Client: The target is the bacterial small ribosomal subunit protein bS16: MVAMRLARQGTNKRAFFRIVVAEKSFPRNGRTIENVGTYDPLKTDAQVVLKMDRVKFWLEKGAQPTLGVKNLLRKYLK

The starting minibinder is: MSRYEKLDFLDEVAELFFLDEIVKFLKKQGVAMIRRYASEFEGEPEVLSLLKKAIRAPNARTAFGYIDRAIEVLEQ

Here is the predicted structure of the unmutated complex.
């Protein structure tokens, strides 16, 4: 089963996140399939960047976003 | 819930608290999830204590810190 979730990047003092498509059955730090966006809370502009065509593609293929990603996408997809 | 499912649940709650800054009311959703599933953690008293602290946290950033600690405890 393929999930769409946040994956932590960077350091504890300067954390940012990738939005990734990954196998849900593997450990949270395991294999990822594709990076479809980023979330950088320290930016003043464009804190969330999404590869919209890749996000839509994976959702059409049945990827399951987490509740947090679902709410994030609702804000940015329409 | 299995240990894997508990970790997956905690990861989702942590995401909600972290995203609260940009998507309003996600802290409320995270707190609601904790209240709904807290009984699944009765066998994990240290984790349950941290979940209760997250519910009472003054903001989503503090709540996130408690969940991050809960994940560390369960992963031992």
């Amino acid at each position: 089963m393929v999930a769409m979730r946040l994956a932590r990047q960077g350091t504890n003092k300067r954390a940012f996140f990738r939005i990734v498509v990954a196998e849900k059955s593997f450990p949270r730090n395991g294999r990822t399939i594709e990076n479809v966006g980023t979330y950088d809370p320290l930016k003043t502009d464009a804190q969330v960047v999404l590869k919209m065509d890749r996000v839509k593609f994976w959702l059409e293929k049945g990827a399951q976003p987490t509740l947090g990603v679902k709410n994030l996408l609702r804000k940015y997809l329409k | 819930m299995s240990r894997y499912e508990k970790l997956d649940f905690l990861d989702e709650v942590a995401e909600l608290f972290f995203l609260d800054e940009i998507v309003k009311f996600l802290k409320k959703q995270g707190v609601a999830m904790i209240r709904r599933y807290a009984s699944e953690f009765e066998g994990e008293p240290e984790v349950l204590s941290l979940l209760k602290k997250a519910i009472r946290a003054p903001n989503a950033r503090t709540a996130f810190g408690y969940i991050d600690r809960a994940i560390e405890v369960l992963e031992q």

Consultant: All structures and effects on binding here are computed, judged from how a prediction rates the interface rather than measured.

Client: What does Leu19Ala+Ile22Arg do to the binder?

Consultant: It ranks far worse. Both positions are in the binder's first helix, where Leu19 rests against target Leu6, Tyr39 and Gly68, and Ile22 against Tyr39. The variant has no reliable docked position. Shrinking one hydrophobic side chain and charging the other plausibly spoils this patch.

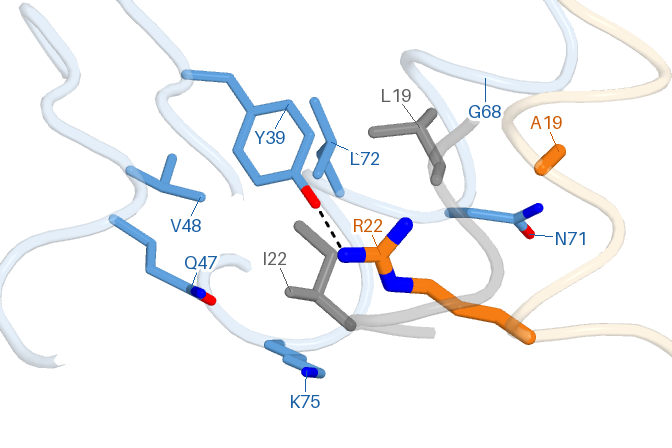
Leu19Ala+Ile22Arg near target Tyr39, Gly68 and Lys75, with old side chains gray, new ones orange and target residues blue. Each close-up shows one of several predicted models, with close polar atoms joined by dashes; the text follows the consensus of the predictions, so the two can differ.

Client: And Phe18Val+Asp68Glu+Ile71Gln?

Consultant: This variant is predicted to bind more tightly and becomes the parent sequence. Binder Val18 keeps target Phe17 and Tyr39 but gives up Pro41. In the fourth helix, Asp68 had no lasting contact, whereas the longer Glu68 forms a salt bridge with target Arg8. Position 71 only grazes the target either way. The bridge may help, though the replacements are not separated.

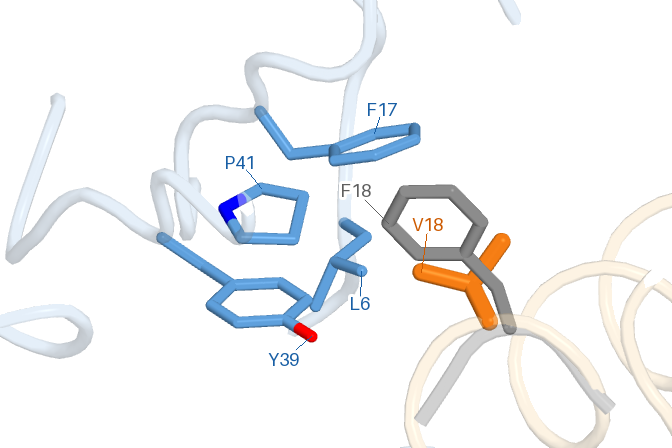
Phe18Val with target Phe17, Tyr39 and Pro41.

Client: How does Glu12Gln+Glu15Asp fare?

Consultant: Predicted affinity is higher, so both carry forward. Binder Gln12 preserves the contact with target Thr66 and the hydrogen bond to Leu67's backbone. Binder Asp15 loses a bond to target Val69's backbone, keeps those to Leu6 and Thr66, and adds a salt bridge with Arg28. The shorter acid may fit this site better.

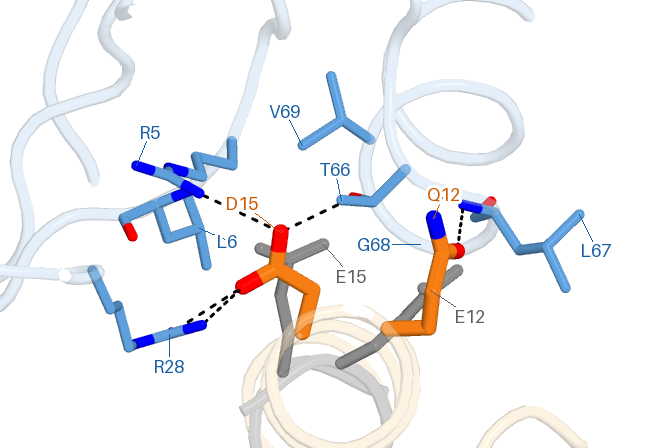
Glu12Gln+Glu15Asp with target Leu6, Arg28, Thr66 and Leu67.

Client: What about Asp15Pro+Ile22Val?

Consultant: It ranks much worse, and the prediction cannot place it with confidence. Proline removes binder Asp15's polar bonding group and can distort the first helix, while valine has less reach than Ile22 toward target Tyr39 and Leu72. Either could be responsible.

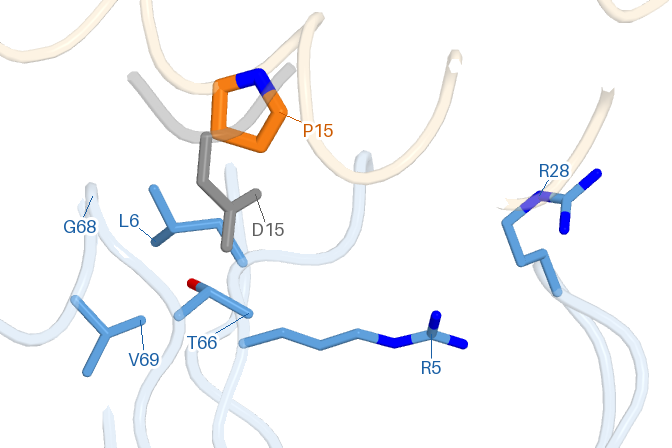
Asp15Pro with target Leu6, Arg28 and Thr66.

Client: What happens with Ala14Gly+Thr62Ile?

Consultant: The variant ranks better and becomes the parent sequence. Binder position 14 only brushes target Arg28, before and after, and position 62 makes no consistent contact. Elsewhere, binder Leu10 gains a backbone hydrogen bond to Arg28 and Glu75 meets target Pro27, so the benefit may be indirect.

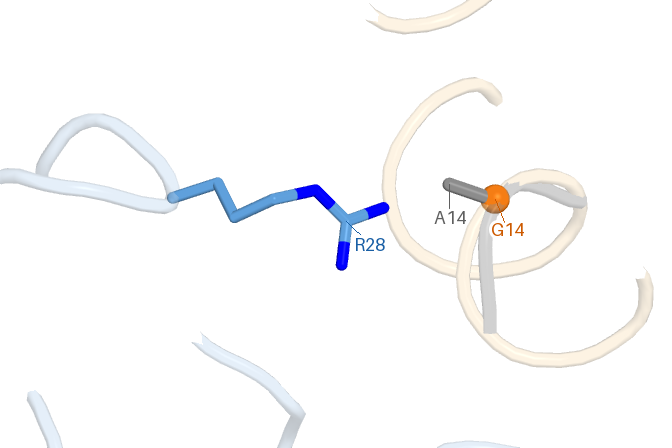
Ala14Gly beside target Arg28.

Client: And Ile22Met+Glu68Thr?

Consultant: Predicted affinity is far lower. Binder Met22 keeps target Tyr39 and Lys75 and also reaches Gln47 and Val48, but the short, neutral Thr68 loses the salt bridge to target Arg8. That loss is the likelier cause, although methionine is not cleared.

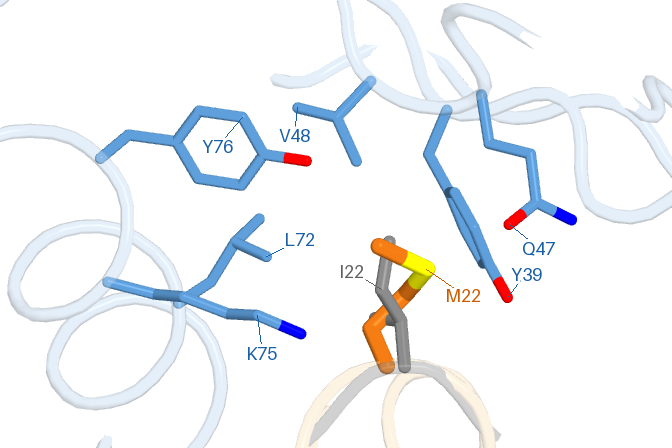
Ile22Met with target Tyr39, Gln47, Val48 and Lys75.

Client: How about Glu21Pro+Lys27Gly?

Consultant: It is predicted to bind more tightly, and both replacements stay. Binder Glu21 skimmed target Tyr39 and Pro41, and Pro21 skims only Tyr39. Position 27, in the second helix, stays out of the interface. The contacts do not explain the gain.

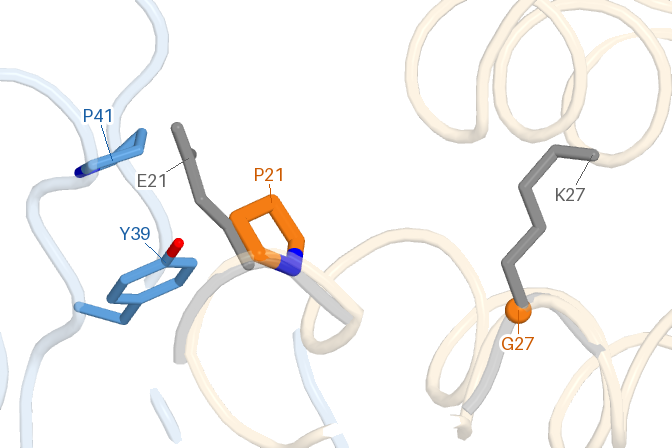
Glu21Pro+Lys27Gly with target Tyr39 and Pro41.

Client: What does Gln12Arg+Val23Leu+Glu75Gln give?

Consultant: A far worse ranking, with no dependable binding arrangement. In the parent sequence, Gln12 bonds to target Leu67's backbone, the loop residue Val23 touches Leu72, and Glu75 lies against Pro27. Arginine's charge may be unwelcome on this basic target, or leucine may crowd the loop.

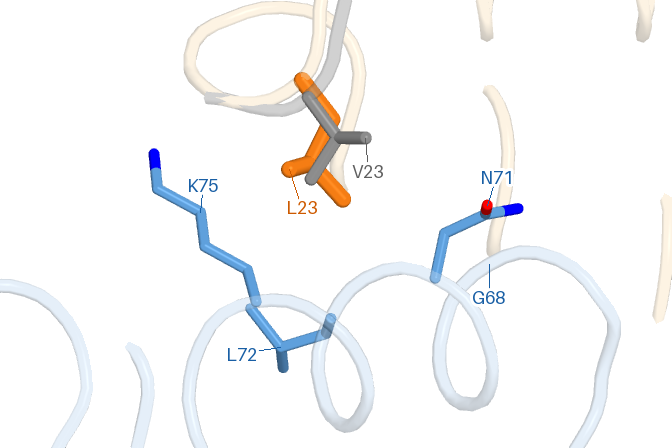
Val23Leu with target Asn71, Leu72 and Lys75.

Client: And Glu68Gln alone?

Consultant: It is predicted to bind more weakly. Binder Gln68 still reaches target Arg8, but a hydrogen bond takes the place of the salt bridge. Since the side chains are nearly the same size, this suggests that the negative charge itself matters.

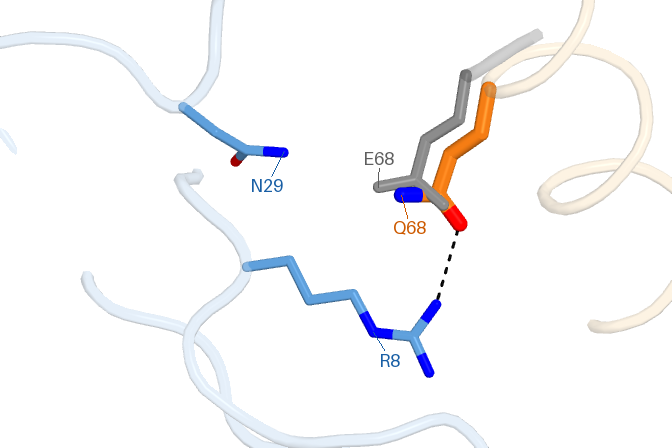
Glu68Gln with target Arg8 and Asn29.

Client: What about Asp15Glu+Val18Phe?

Consultant: Restoring these starting residues ranks far worse. Binder Glu15 keeps its hydrogen bonds to target Leu6 and Thr66 but loses Arg5 and the Arg28 bridge. Binder Phe18 trades target Leu6 for Pro41 and a backbone bond to Tyr39. Salt bridges from binder Asp8 to target Lys24 and from Asp11 to Arg5 also vanish, so the larger side chains may displace the helix.

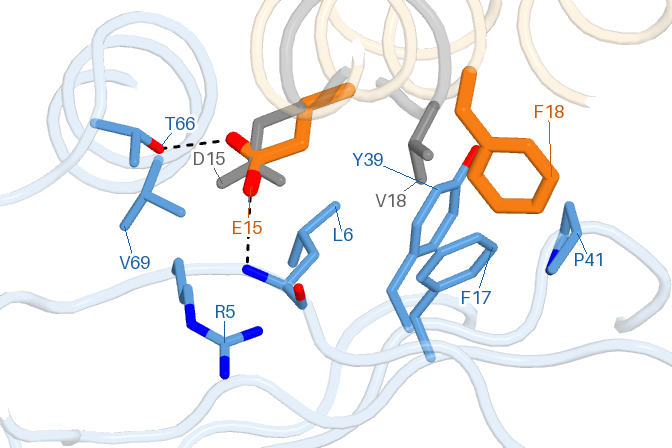
Asp15Glu+Val18Phe with target Arg5, Leu6, Phe17 and Tyr39.

Client: What does Ala60Gly do?

Consultant: Predicted affinity is higher, making this the parent sequence. Neither residue at this fourth-helix position holds a contact with the target. However, binder Ile22 gains target Gln47 and Val48 and Val23 gains Asn71, while Val18 loses Tyr39. A small shift in how the binder sits could be the reason.

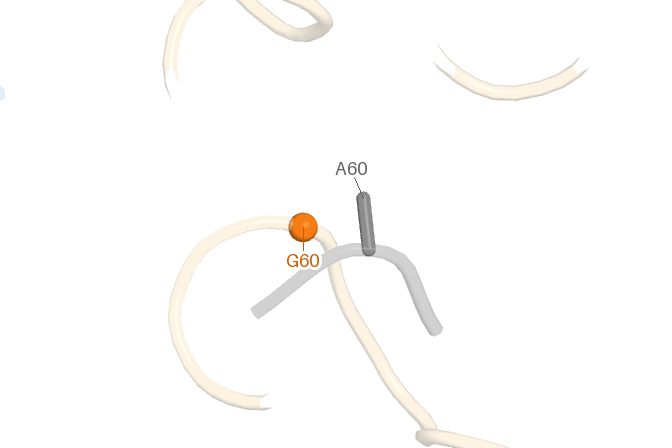
Ala60Gly, with no target residue close enough to be drawn.

Client: How does Tyr4Phe+Gln12Leu fare?

Consultant: It ranks far worse and finds no convincing position on the target. Binder Tyr4 lay against target Lys24, and Gln12 touched Thr66 and bonded to Leu67's backbone. Both replacements remove polar groups, and leucine's side chain cannot hydrogen bond, which may account for the drop.

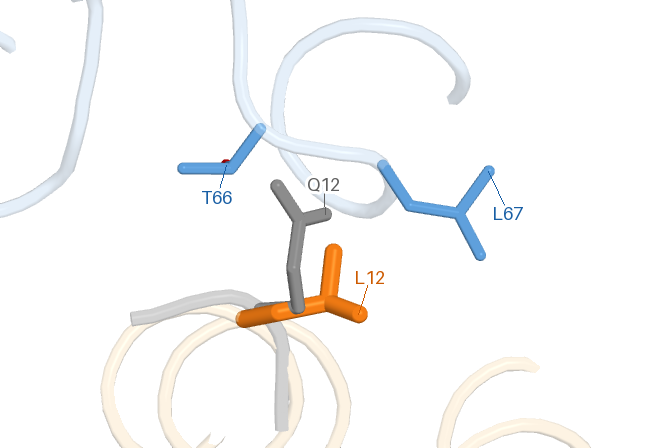
Gln12Leu with target Thr66 and Leu67.

Client: And Asp15Glu+Arg36Lys+Phe64Tyr?

Consultant: This one is predicted to bind much more weakly. Binder Glu15 again loses target Arg5 and Arg28. In the fourth helix, Phe64 nestled against target Arg8, Phe17 and Arg28, whereas Tyr64 retains only Phe17. Binder position 36 is outside the interface either way. Both sets of lost contacts could contribute.

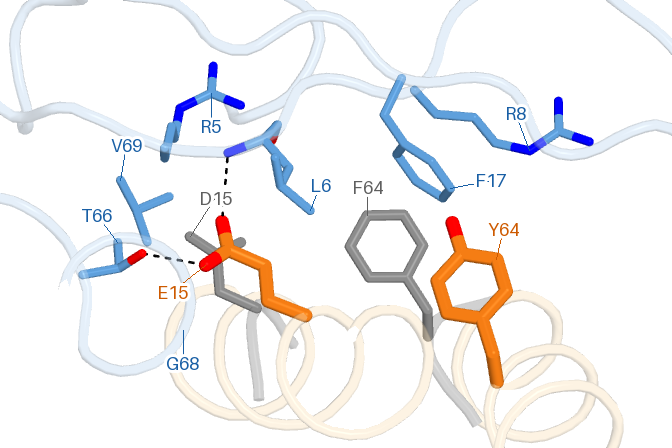
Asp15Glu and Phe64Tyr with target Arg5, Leu6, Arg8 and Phe17.

Client: What happens with Glu68Tyr?

Consultant: Predicted affinity is far lower. Binder Tyr68 lies against target Arg8, Arg28 and Asn29, but the salt bridge to Arg8 and hydrogen bond to Asn29 are gone. Aromatic bulk apparently cannot stand in for the acid.

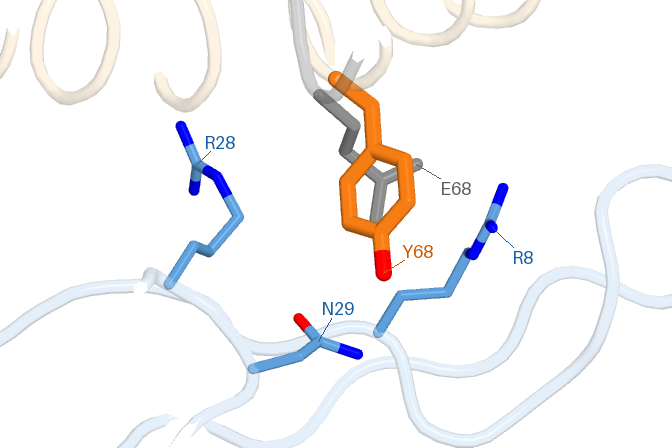
Glu68Tyr with target Arg8, Arg28 and Asn29.

Client: How about Asp15Asn+Glu68Phe?

Consultant: The ranking is much worse. Binder Asn15 only touches target Leu6, without the aspartate's hydrogen bonds or Arg28 bridge, and Phe68 merely leans on Arg8. Removing both negative charges probably undermines the pairing with the target's arginines.

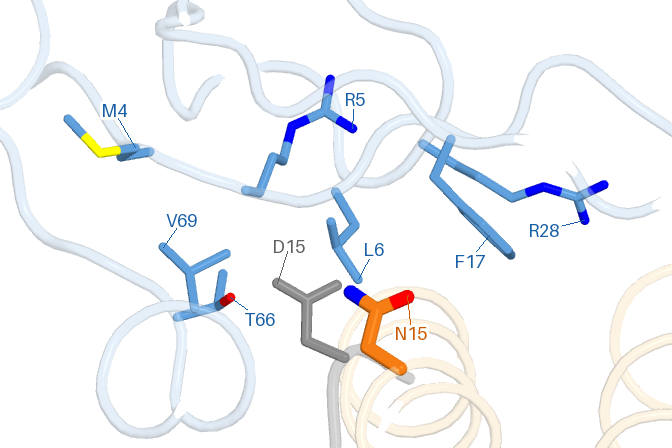
Asp15Asn with target Arg5, Leu6, Arg28 and Thr66.

Client: And Tyr4Asp+Asp15Glu?

Consultant: It is predicted to bind far more weakly. Binder Asp4 drops tyrosine's contact with target Lys24, and Glu15 once more loses Arg5 and Arg28. Asp15Glu never appears alone, but its recurring losses suggest that length matters here as well as charge.

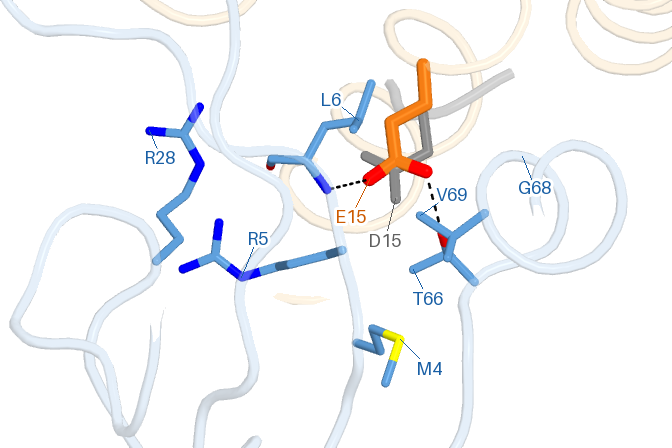
Asp15Glu with target Arg5, Leu6, Arg28 and Thr66.

Client: What does Arg61Lys+Ile67Phe+Glu68Ala do?

Consultant: It ranks far worse. Binder Lys61 exchanges arginine's contact with target Pro41 for Ala15 and a bond to Asn12's backbone. Phe67 loses isoleucine's faint touch on target Arg28, and Ala68 gives up Arg8 and Asn29. The missing acid is the likeliest cause, given the other replacements there.

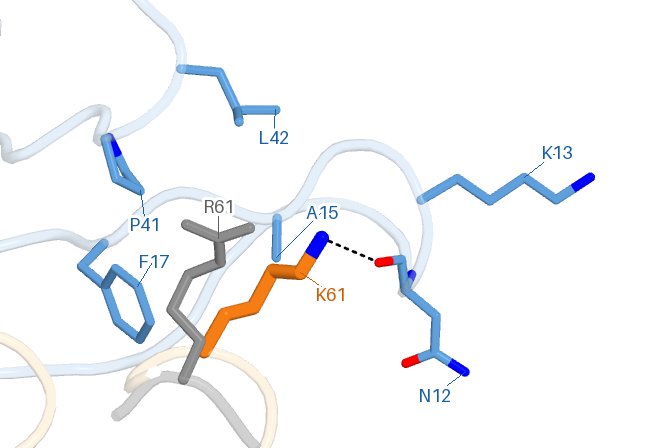
Arg61Lys with target Asn12, Ala15 and Pro41.

Client: Which design is best overall?

Consultant: The parent sequence established by Ala60Gly, which ranks far better than the start and has a confidently predicted interface: MSRYEKLDFLDQVGDLFVLDPIVKFLGKQGVAMIRRYASEFEGEPEVLSLLKKAIRAPNGRIAFGYIERAQEVLEQ

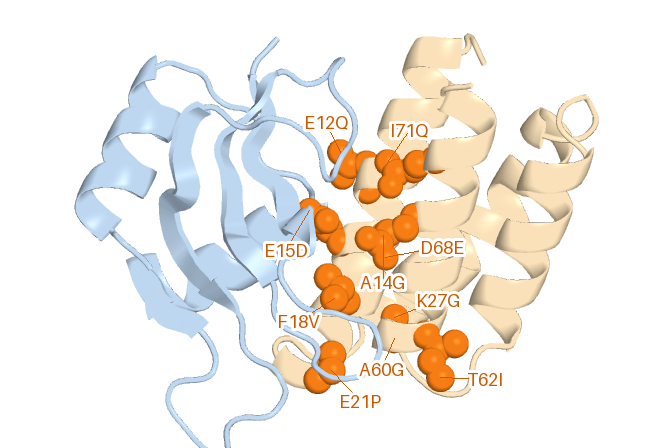
The whole final complex, with the target pale blue, the binder pale orange and side chains that differ from the start as orange spheres.

Client: So what does this target want from a binder?

Consultant: The predictions favor well-placed acids beside a hydrophobic patch. On the binder's first helix, Asp8 pairs with target Lys24, Asp11 with Arg5 and Arg28, and the short Asp15 with Arg28 while also bonding to Leu6 and Thr66. Polar Gln12 bonds to the target backbone at Leu67. Binder Val18, Leu19 and Ile22 supply aliphatic side chains to the patch around target Leu6, Phe17 and Tyr39. On the fourth helix, Phe64 fits against target Arg8, Phe17 and Arg28, and Glu68 offers the reach and charge to pair with Arg8.

The clearest thing to avoid is an uncharged residue at binder position 68. On evidence from combined replacements, the predictions also disfavor lengthening or neutralizing Asp15, putting arginine or leucine at position 12, and shrinking or charging the hydrophobic pair at positions 19 and 22.